User: Which surface of this DUF7718 domain-containing protein from Halonotius does the minibinder cover?

Target: MGEKEPREYDREYTTPLKHRTRRRIGYTQHRGTVTRFVVQLEYRVDGEWMEVVRFDHDPKSDHAHDVTEEGVHMDVYRDGDKLRSEEVFPPMRAGEALTFAEEHLNQHAERYINRFETWHEIKTR

Starting binder: QSFFAYFLGLDSSFFRRFDTSSMRRFLDNGSRKHAGSEAEEEMERLVAGTDDPRALFMFAYLYSSREAMSDDEYERALGEAIRYFREQRERASQ

The two are predicted to dock like this:
Amino acid sequence: MGEKEPREYDREYTTPLKHRTRRRIGYTQHRGTVTRFVVQLEYRVDGEWMEVVRFDHDPKSDHAHDVTEEGVHMDVYRDGDKLRSEEVFPPMRAGEALTFAEEHLNQHAERYINRFETWHEIKTR
Amino acid sequence: QSFFAYFLGLDSSFFRRFDTSSMRRFLDNGSRKHAGSEAEEEMERLVAGTDDPRALFMFAYLYSSREAMSDDEYERALGEAIRYFREQRERASQ
Repeated sequence: MGEKEPREYDREYTTPLKHRTRRRIGYTQHRGTVTRFVVQLEYRVDGEWMEVVRFDHDPKSDHAHDVTEEGVHMDVYRDGDKLRSEEVFPPMRAGEALTFAEEHLNQHAERYINRFETWHEIKTR
Repeated sequence: QSFFAYFLGLDSSFFRRFDTSSMRRFLDNGSRKHAGSEAEEEMERLVAGTDDPRALFMFAYLYSSREAMSDDEYERALGEAIRYFREQRERASQ
């Protein structure tokens, strides 16, 4: 299982995808404006949910991104650790970044899942 | 079927909130990494000639997705973006 957030989101939910995979989305709003979010693809390995890729926005965290300053970054995970962070889009407001991250993941999840399966030598039927 | 279908359905206010200078820098960096085809040269001409935030977004999104796409997918999406913006420019000039 990947690392849990230190605080709850106002809304948080998971959506199952294909075999052994799910998408986790969480966001917090203040006065109608998104202030924090996570969009994460996860894979179940040996009874645990492992991170595959993660988009986040939490400007108060030293280990998260601020999409309004840095742009949208996708953290890529391997063996339970962040392998790298990829810049995928220039700076944008957090609400738009959440929409972008969700659709980016929807369009590319299969490729990220296939790469994860290859890296971890997971056999699929 | 369109690579851009979801984003093309969004309200124009979504696109007006982007900083066009940041998007141009992102696109310039992407062009240097992906040199060479006729389609990419046409895209560069279109990018240089527009401040339309929707056009800039579509090309930036294409470059942000490049490593997750096969060459065939990329070329199809690039052609789609170019055709879209040629058509928009023609309608605007009418």

Reply: It covers a strand and loop, from Glu87 to Arg93, and the helical stretch from Glu96 to Tyr112. Hydrophobic side chains such as Phe89 and Phe100 lie among charged and polar ones. All structures and binding effects here are computed, not measured.

User: What does S64M do?

Reply: It is predicted to weaken binding. In helix 5, the binder's Ser64 hydrogen-bonds to the backbone of target Val88. Methionine is bulkier and lacks the hydroxyl, which may explain why the variant cannot be placed reliably.

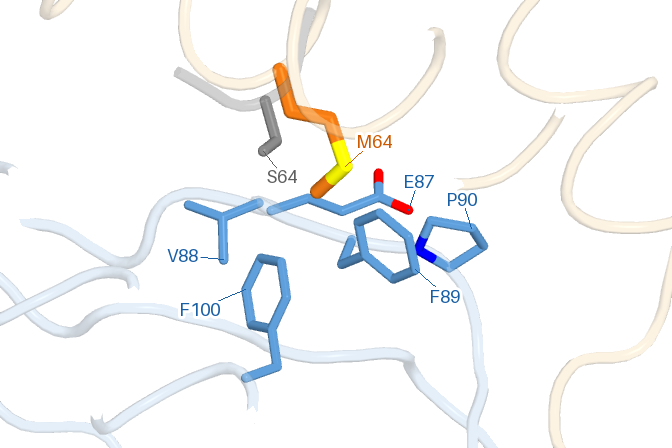
S64M overlaid on the earlier pose near target Val88 and Phe89, with the old side chain gray, the new one orange and target residues blue. In every panel, a dashed line is a polar contact in that particular model; the discussion ignores those that don't recur across predictions.

User: And R17D?

Reply: This change is predicted to strengthen binding. The binder's loop residue Arg17 pairs with target Glu96 but sits beside the equally positive Arg93. Aspartate forms a salt bridge with Arg93 instead, probably turning repulsion into attraction. This becomes the working design.

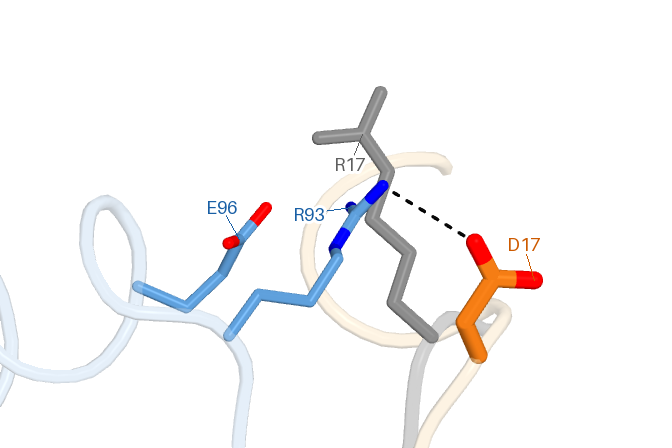
R17D with target Arg93 and Glu96.

User: What about G30Q+L62A?

Reply: The pair is predicted to boost binding, and both are kept. In binder helix 3, Gln30 brushes target Glu87, where glycine made no lasting contact. Position 62 makes none before or after. Neither change can be credited separately.

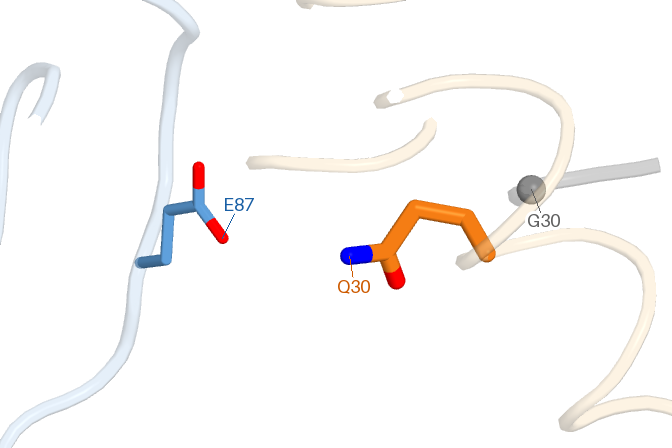
G30Q with target Glu87.

User: How does Y61L fare?

Reply: It is predicted to destabilize the complex greatly. In helix 5, the binder's Tyr61 lies against target Phe100 and hydrogen-bonds to Gln107. Leucine offers neither ring nor hydroxyl, and no dependable pose emerges.

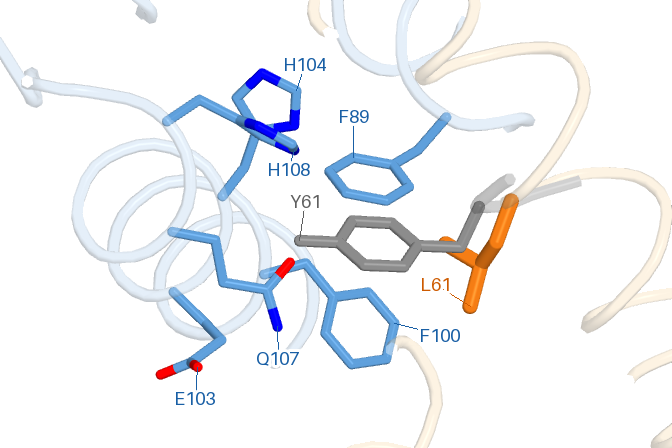
Y61L with target Phe89, Phe100, His104 and Gln107.

User: And M23D+Q30N?

Reply: Together they are predicted to diminish binding sharply, with no trustworthy placement. The binder's Met23 rests on target Phe89 and Pro90, a greasy spot likely to disfavor aspartate. Asparagine also shortens position 30's reach toward target Glu87, so the cause may be shared.

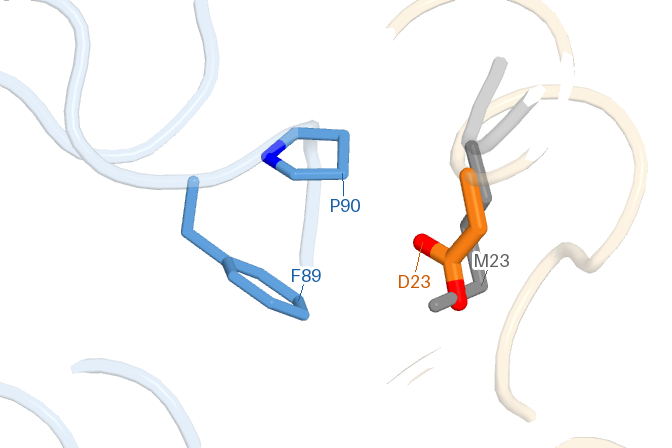
M23D with target Phe89 and Pro90.

User: What happens with F18L+R45A?

Reply: This variant is predicted to stabilize the complex and becomes the working design. The binder's Leu18 only grazes target Met92, which phenylalanine pressed against, and position 45 stays out of contact. Binder Phe3 regains a contact with target Gln107, but the interface does not clearly explain the gain.

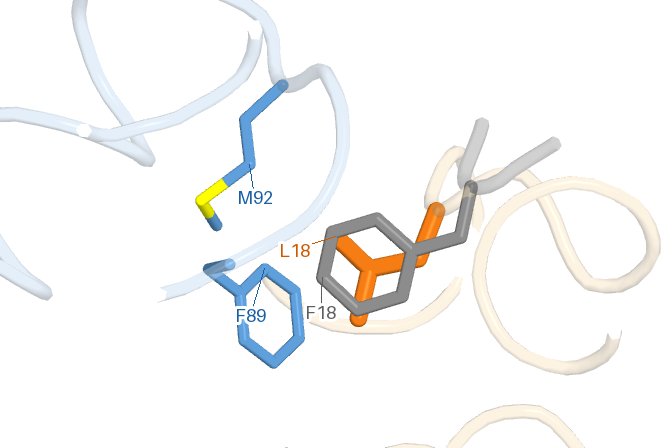
F18L with target Phe89 and Met92.

User: And F26Q?

Reply: It is predicted to weaken binding. From helix 3, the binder's Phe26 spans target Glu87, Val88, Phe89 and Pro90. Glutamine retains only Pro90, suggesting that the flat, nonpolar ring covers this strand better.

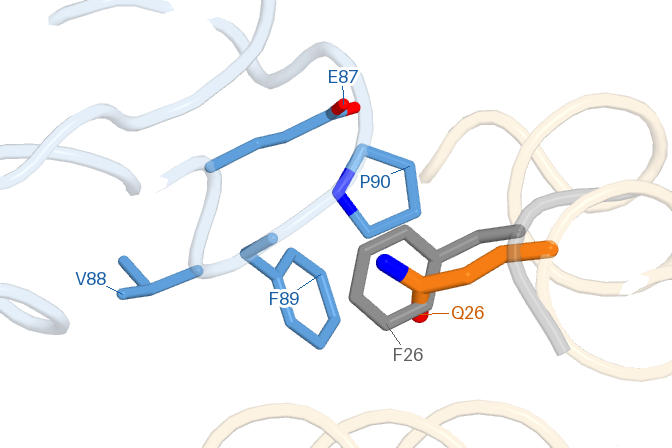
F26Q with target Glu87 through Pro90.

User: What does S22V do?

Reply: The change is predicted to diminish binding greatly. The binder's Ser22 lightly touches target Pro90 and Pro91, while valine settles against Pro91. The contacts do not explain the loss, though a branched side chain may suit this part of helix 3 poorly.

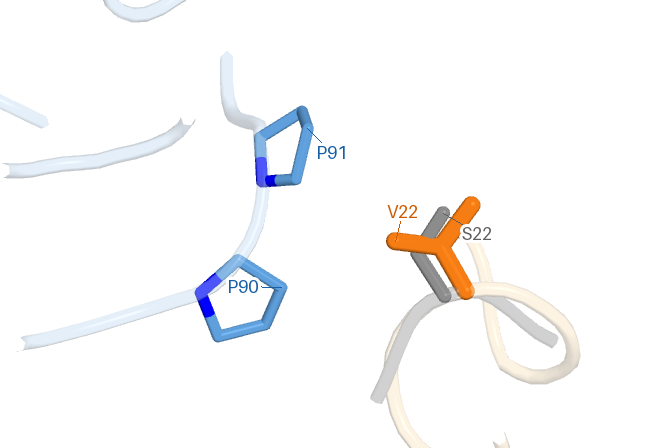
S22V with target Pro90 and Pro91.

User: How about F14Q?

Reply: It is predicted to destabilize the complex substantially. In helix 2, the binder's Phe14 lies across target Met92, Glu96 and Thr99, whereas glutamine just skims Glu96. Neighboring contacts rearrange, and glutamine apparently supplies too little to replace the ring.

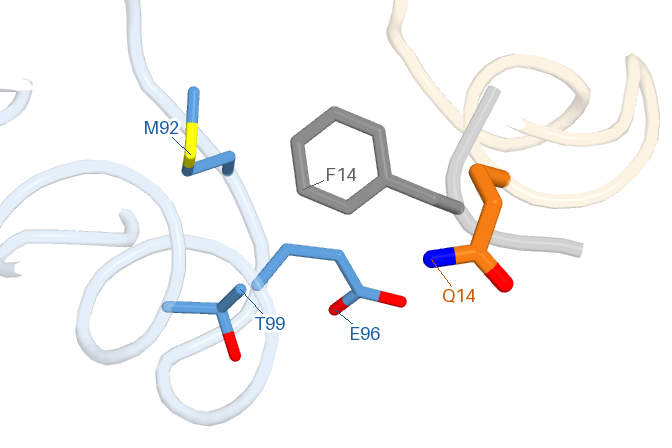
F14Q with target Met92, Glu96 and Thr99.

User: And F26L+F57I?

Reply: This pair is predicted to weaken binding severely, leaving the pose uncertain. The binder's Phe26 and Phe57 both meet target Phe89, and Phe57 also reaches Phe100. Smaller aliphatic side chains may underfill this aromatic cluster, though their separate effects are unknown.

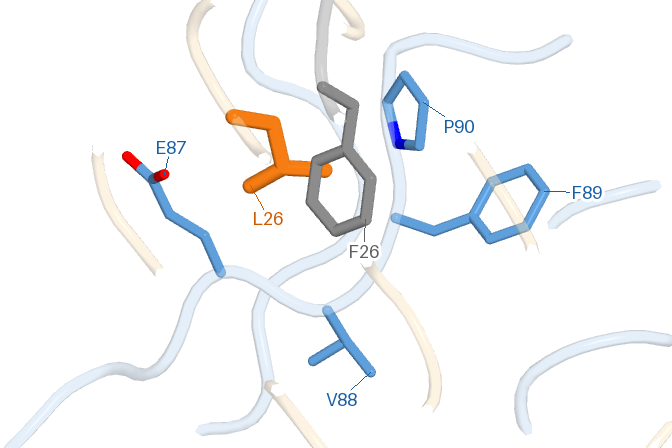
F26L with target Glu87 through Pro90.

User: What about F3P+F14R?

Reply: The combination is predicted to strengthen binding and is carried forward. The binder's Pro3 keeps target His108 but loses the backbone hydrogen bond to Gln107. Binder Arg14 lightly touches target Glu96, Thr99 and Phe100, and its positive charge may suit Glu96 as neutral glutamine cannot. Binder Tyr6 and Leu10 gain contact with Phe100 while Tyr61 loses it. Either change could drive the improvement.

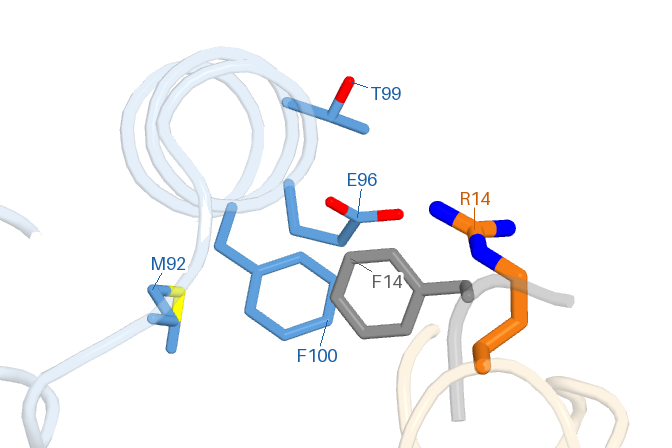
F14R with target Met92, Glu96, Thr99 and Phe100.

User: And N29R?

Reply: It is predicted to boost binding and joins the working design. In helix 3, the binder's Asn29 hardly reaches target Glu87. The longer, positive arginine forms a salt bridge with it and binder Gln30 adds a hydrogen bond, which plausibly explains the gain.

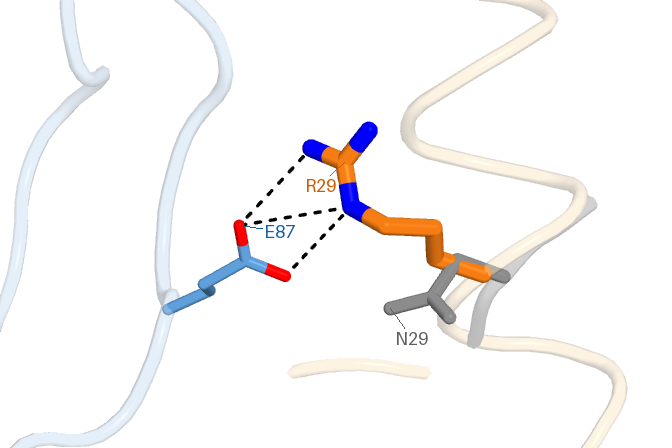
N29R with target Glu87.

User: What does E67P do?

Reply: It is predicted to destabilize the complex. The backbone of binder Glu67 hydrogen-bonds to target Arg111, which proline merely brushes. Proline's rigid ring may distort this part of helix 5.

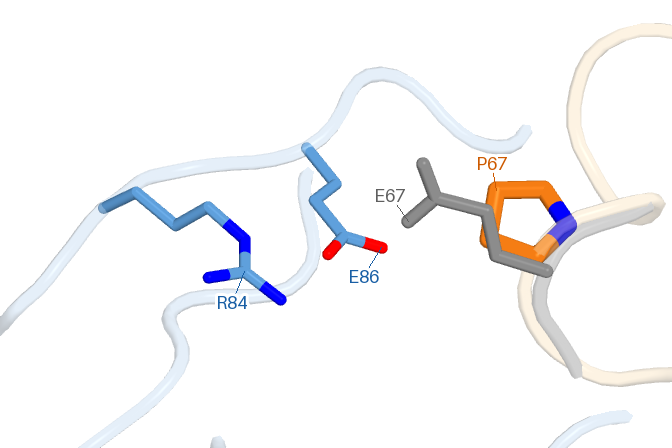
E67P with target Arg84 and Glu86.

User: How does F26W+T50V fare?

Reply: The variant is predicted to diminish binding. The binder's Trp26 keeps the strand contacts and adds target Pro91, while position 50 stays off the interface. However, binder Tyr6 and Leu10 lose target Phe100, and Arg14 loses the salt bridge it makes with Glu96 in the working design. The larger ring may be unsettling the fit.

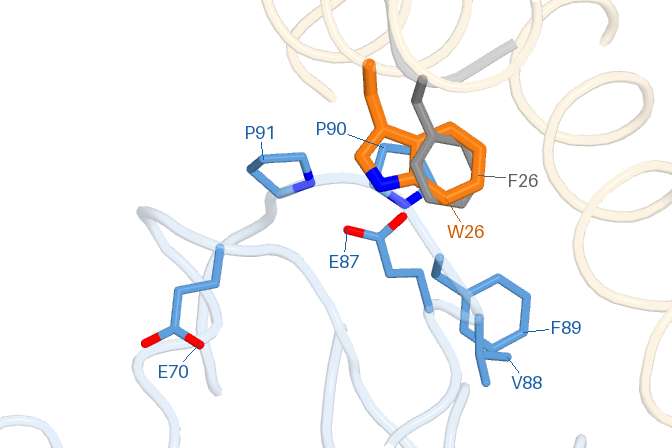
F26W with target Glu87 through Pro91.

User: And M23L+F26W?

Reply: These changes are predicted to weaken binding greatly. The binder's Leu23 touches target Pro90 just as methionine does. Binder Trp26 hydrogen-bonds to target Glu87 but gives up Val88 and Phe89, possibly a poor exchange.

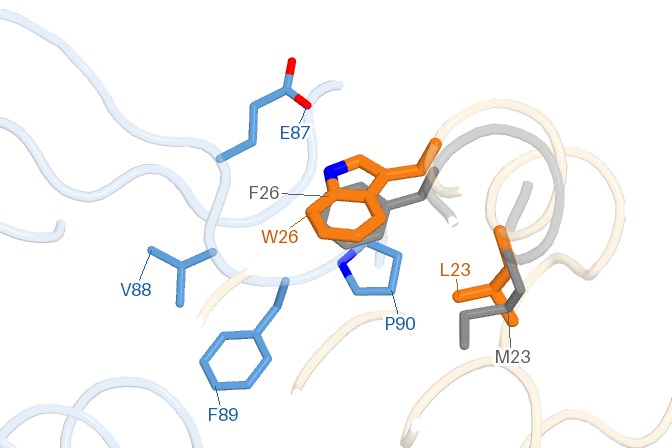
M23L+F26W with target Glu87 through Pro90.

User: What about D19T+E67P?

Reply: The pair is predicted to destabilize the complex markedly. Binder position 19 has no stable contact either way. The binder shifts, with Pro67 leaving target Arg111 for Met74, Glu86, Val88 and Arg115, and Tyr6 losing target Phe100 and Glu103. The drop exceeds that of E67P alone, so D19T may contribute indirectly.

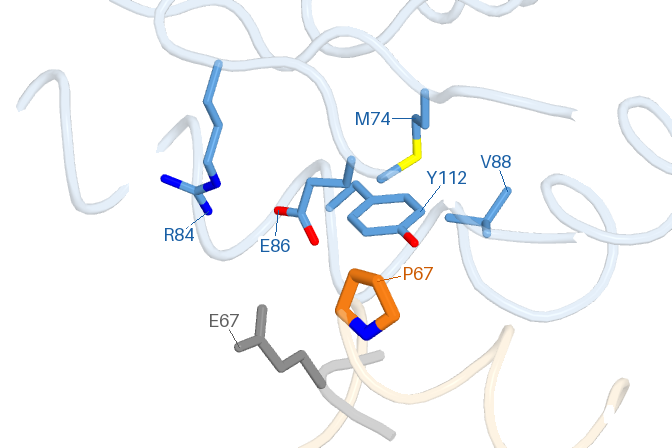
E67P with target Met74, Glu86 and Val88.

User: And F26W by itself?

Reply: It is predicted to diminish binding sharply. The binder's Trp26 hydrogen-bonds to target Glu87 and touches Pro90, but loses Val88 and Phe89, and binder Arg29 loses its salt bridge. Tryptophan is thus unfavorable in all three settings, perhaps because of its bulk. Why the loss is milder with T50V is unclear.

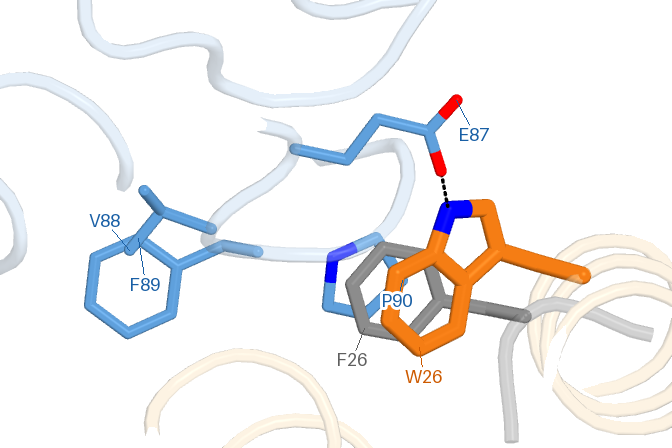
F26W with target Glu87 through Pro90.

User: What does F26S do?

Reply: It is predicted to weaken binding severely. The binder's Ser26 hydrogen-bonds to target Glu87 but loses all the ring's packing, which a single polar contact seemingly cannot replace.

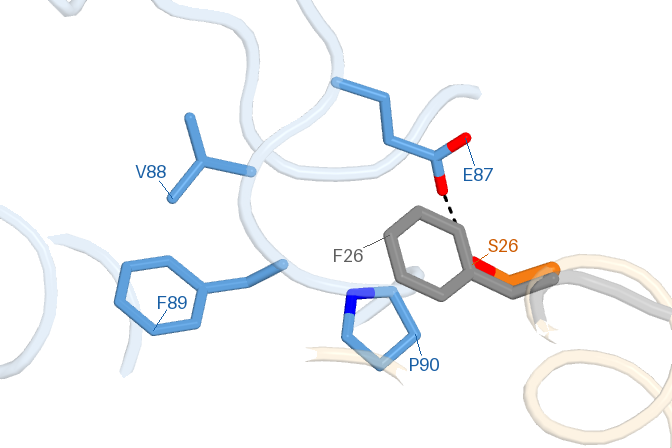
F26S with target Glu87 through Pro90.

User: Which design is best overall, and what does this target want?

Reply: The best carries F3P+F14R+D17 in place of Arg17 at the front of the chain, along with the other retained changes, giving in full F3P+F14R+R17D+F18L+N29R+G30Q+R45A+L62A. It is predicted to bind far more strongly than the start, with a confidently modelled interface.

Final binder: QSPFAYFLGLDSSRFRDLDTSSMRRFLDRQSRKHAGSEAEEEMEALVAGTDDPRALFMFAYAYSSREAMSDDEYERALGEAIRYFREQRERASQ

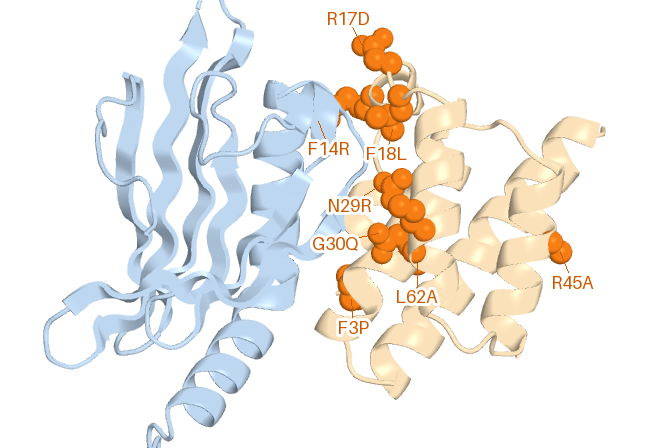
The final complex, with the target pale blue, the binder pale orange and side chains that differ from the start as orange spheres.

The predictions favor an aromatic center. Binder Phe26 covers the target's strand, Phe57 meets target Phe89, Pro90 and Phe100, and Tyr61 now touches target Val88 and Phe89 and hydrogen-bonds to His104. Binder Tyr6, Phe7, Leu10 and Phe15 gather around target Phe100, and Met23 rests on target Pro90.

At the rim they favor complementary charges: binder Asp17 facing target Arg93, Arg29 facing Glu87 with help from Gln30, and Arg14 facing Glu96, although that change only appears together with F3P. They also favor serine at binder positions 22 and 64, and retaining Glu67, whose backbone bonds to target Arg111.

They disfavor replacing binder Phe26 with either polar side chains or tryptophan, as well as leucine at 61, glutamine at 14 and proline at 67. Aspartate at 23 and isoleucine at 57 are suspect, though each appears only in a pair.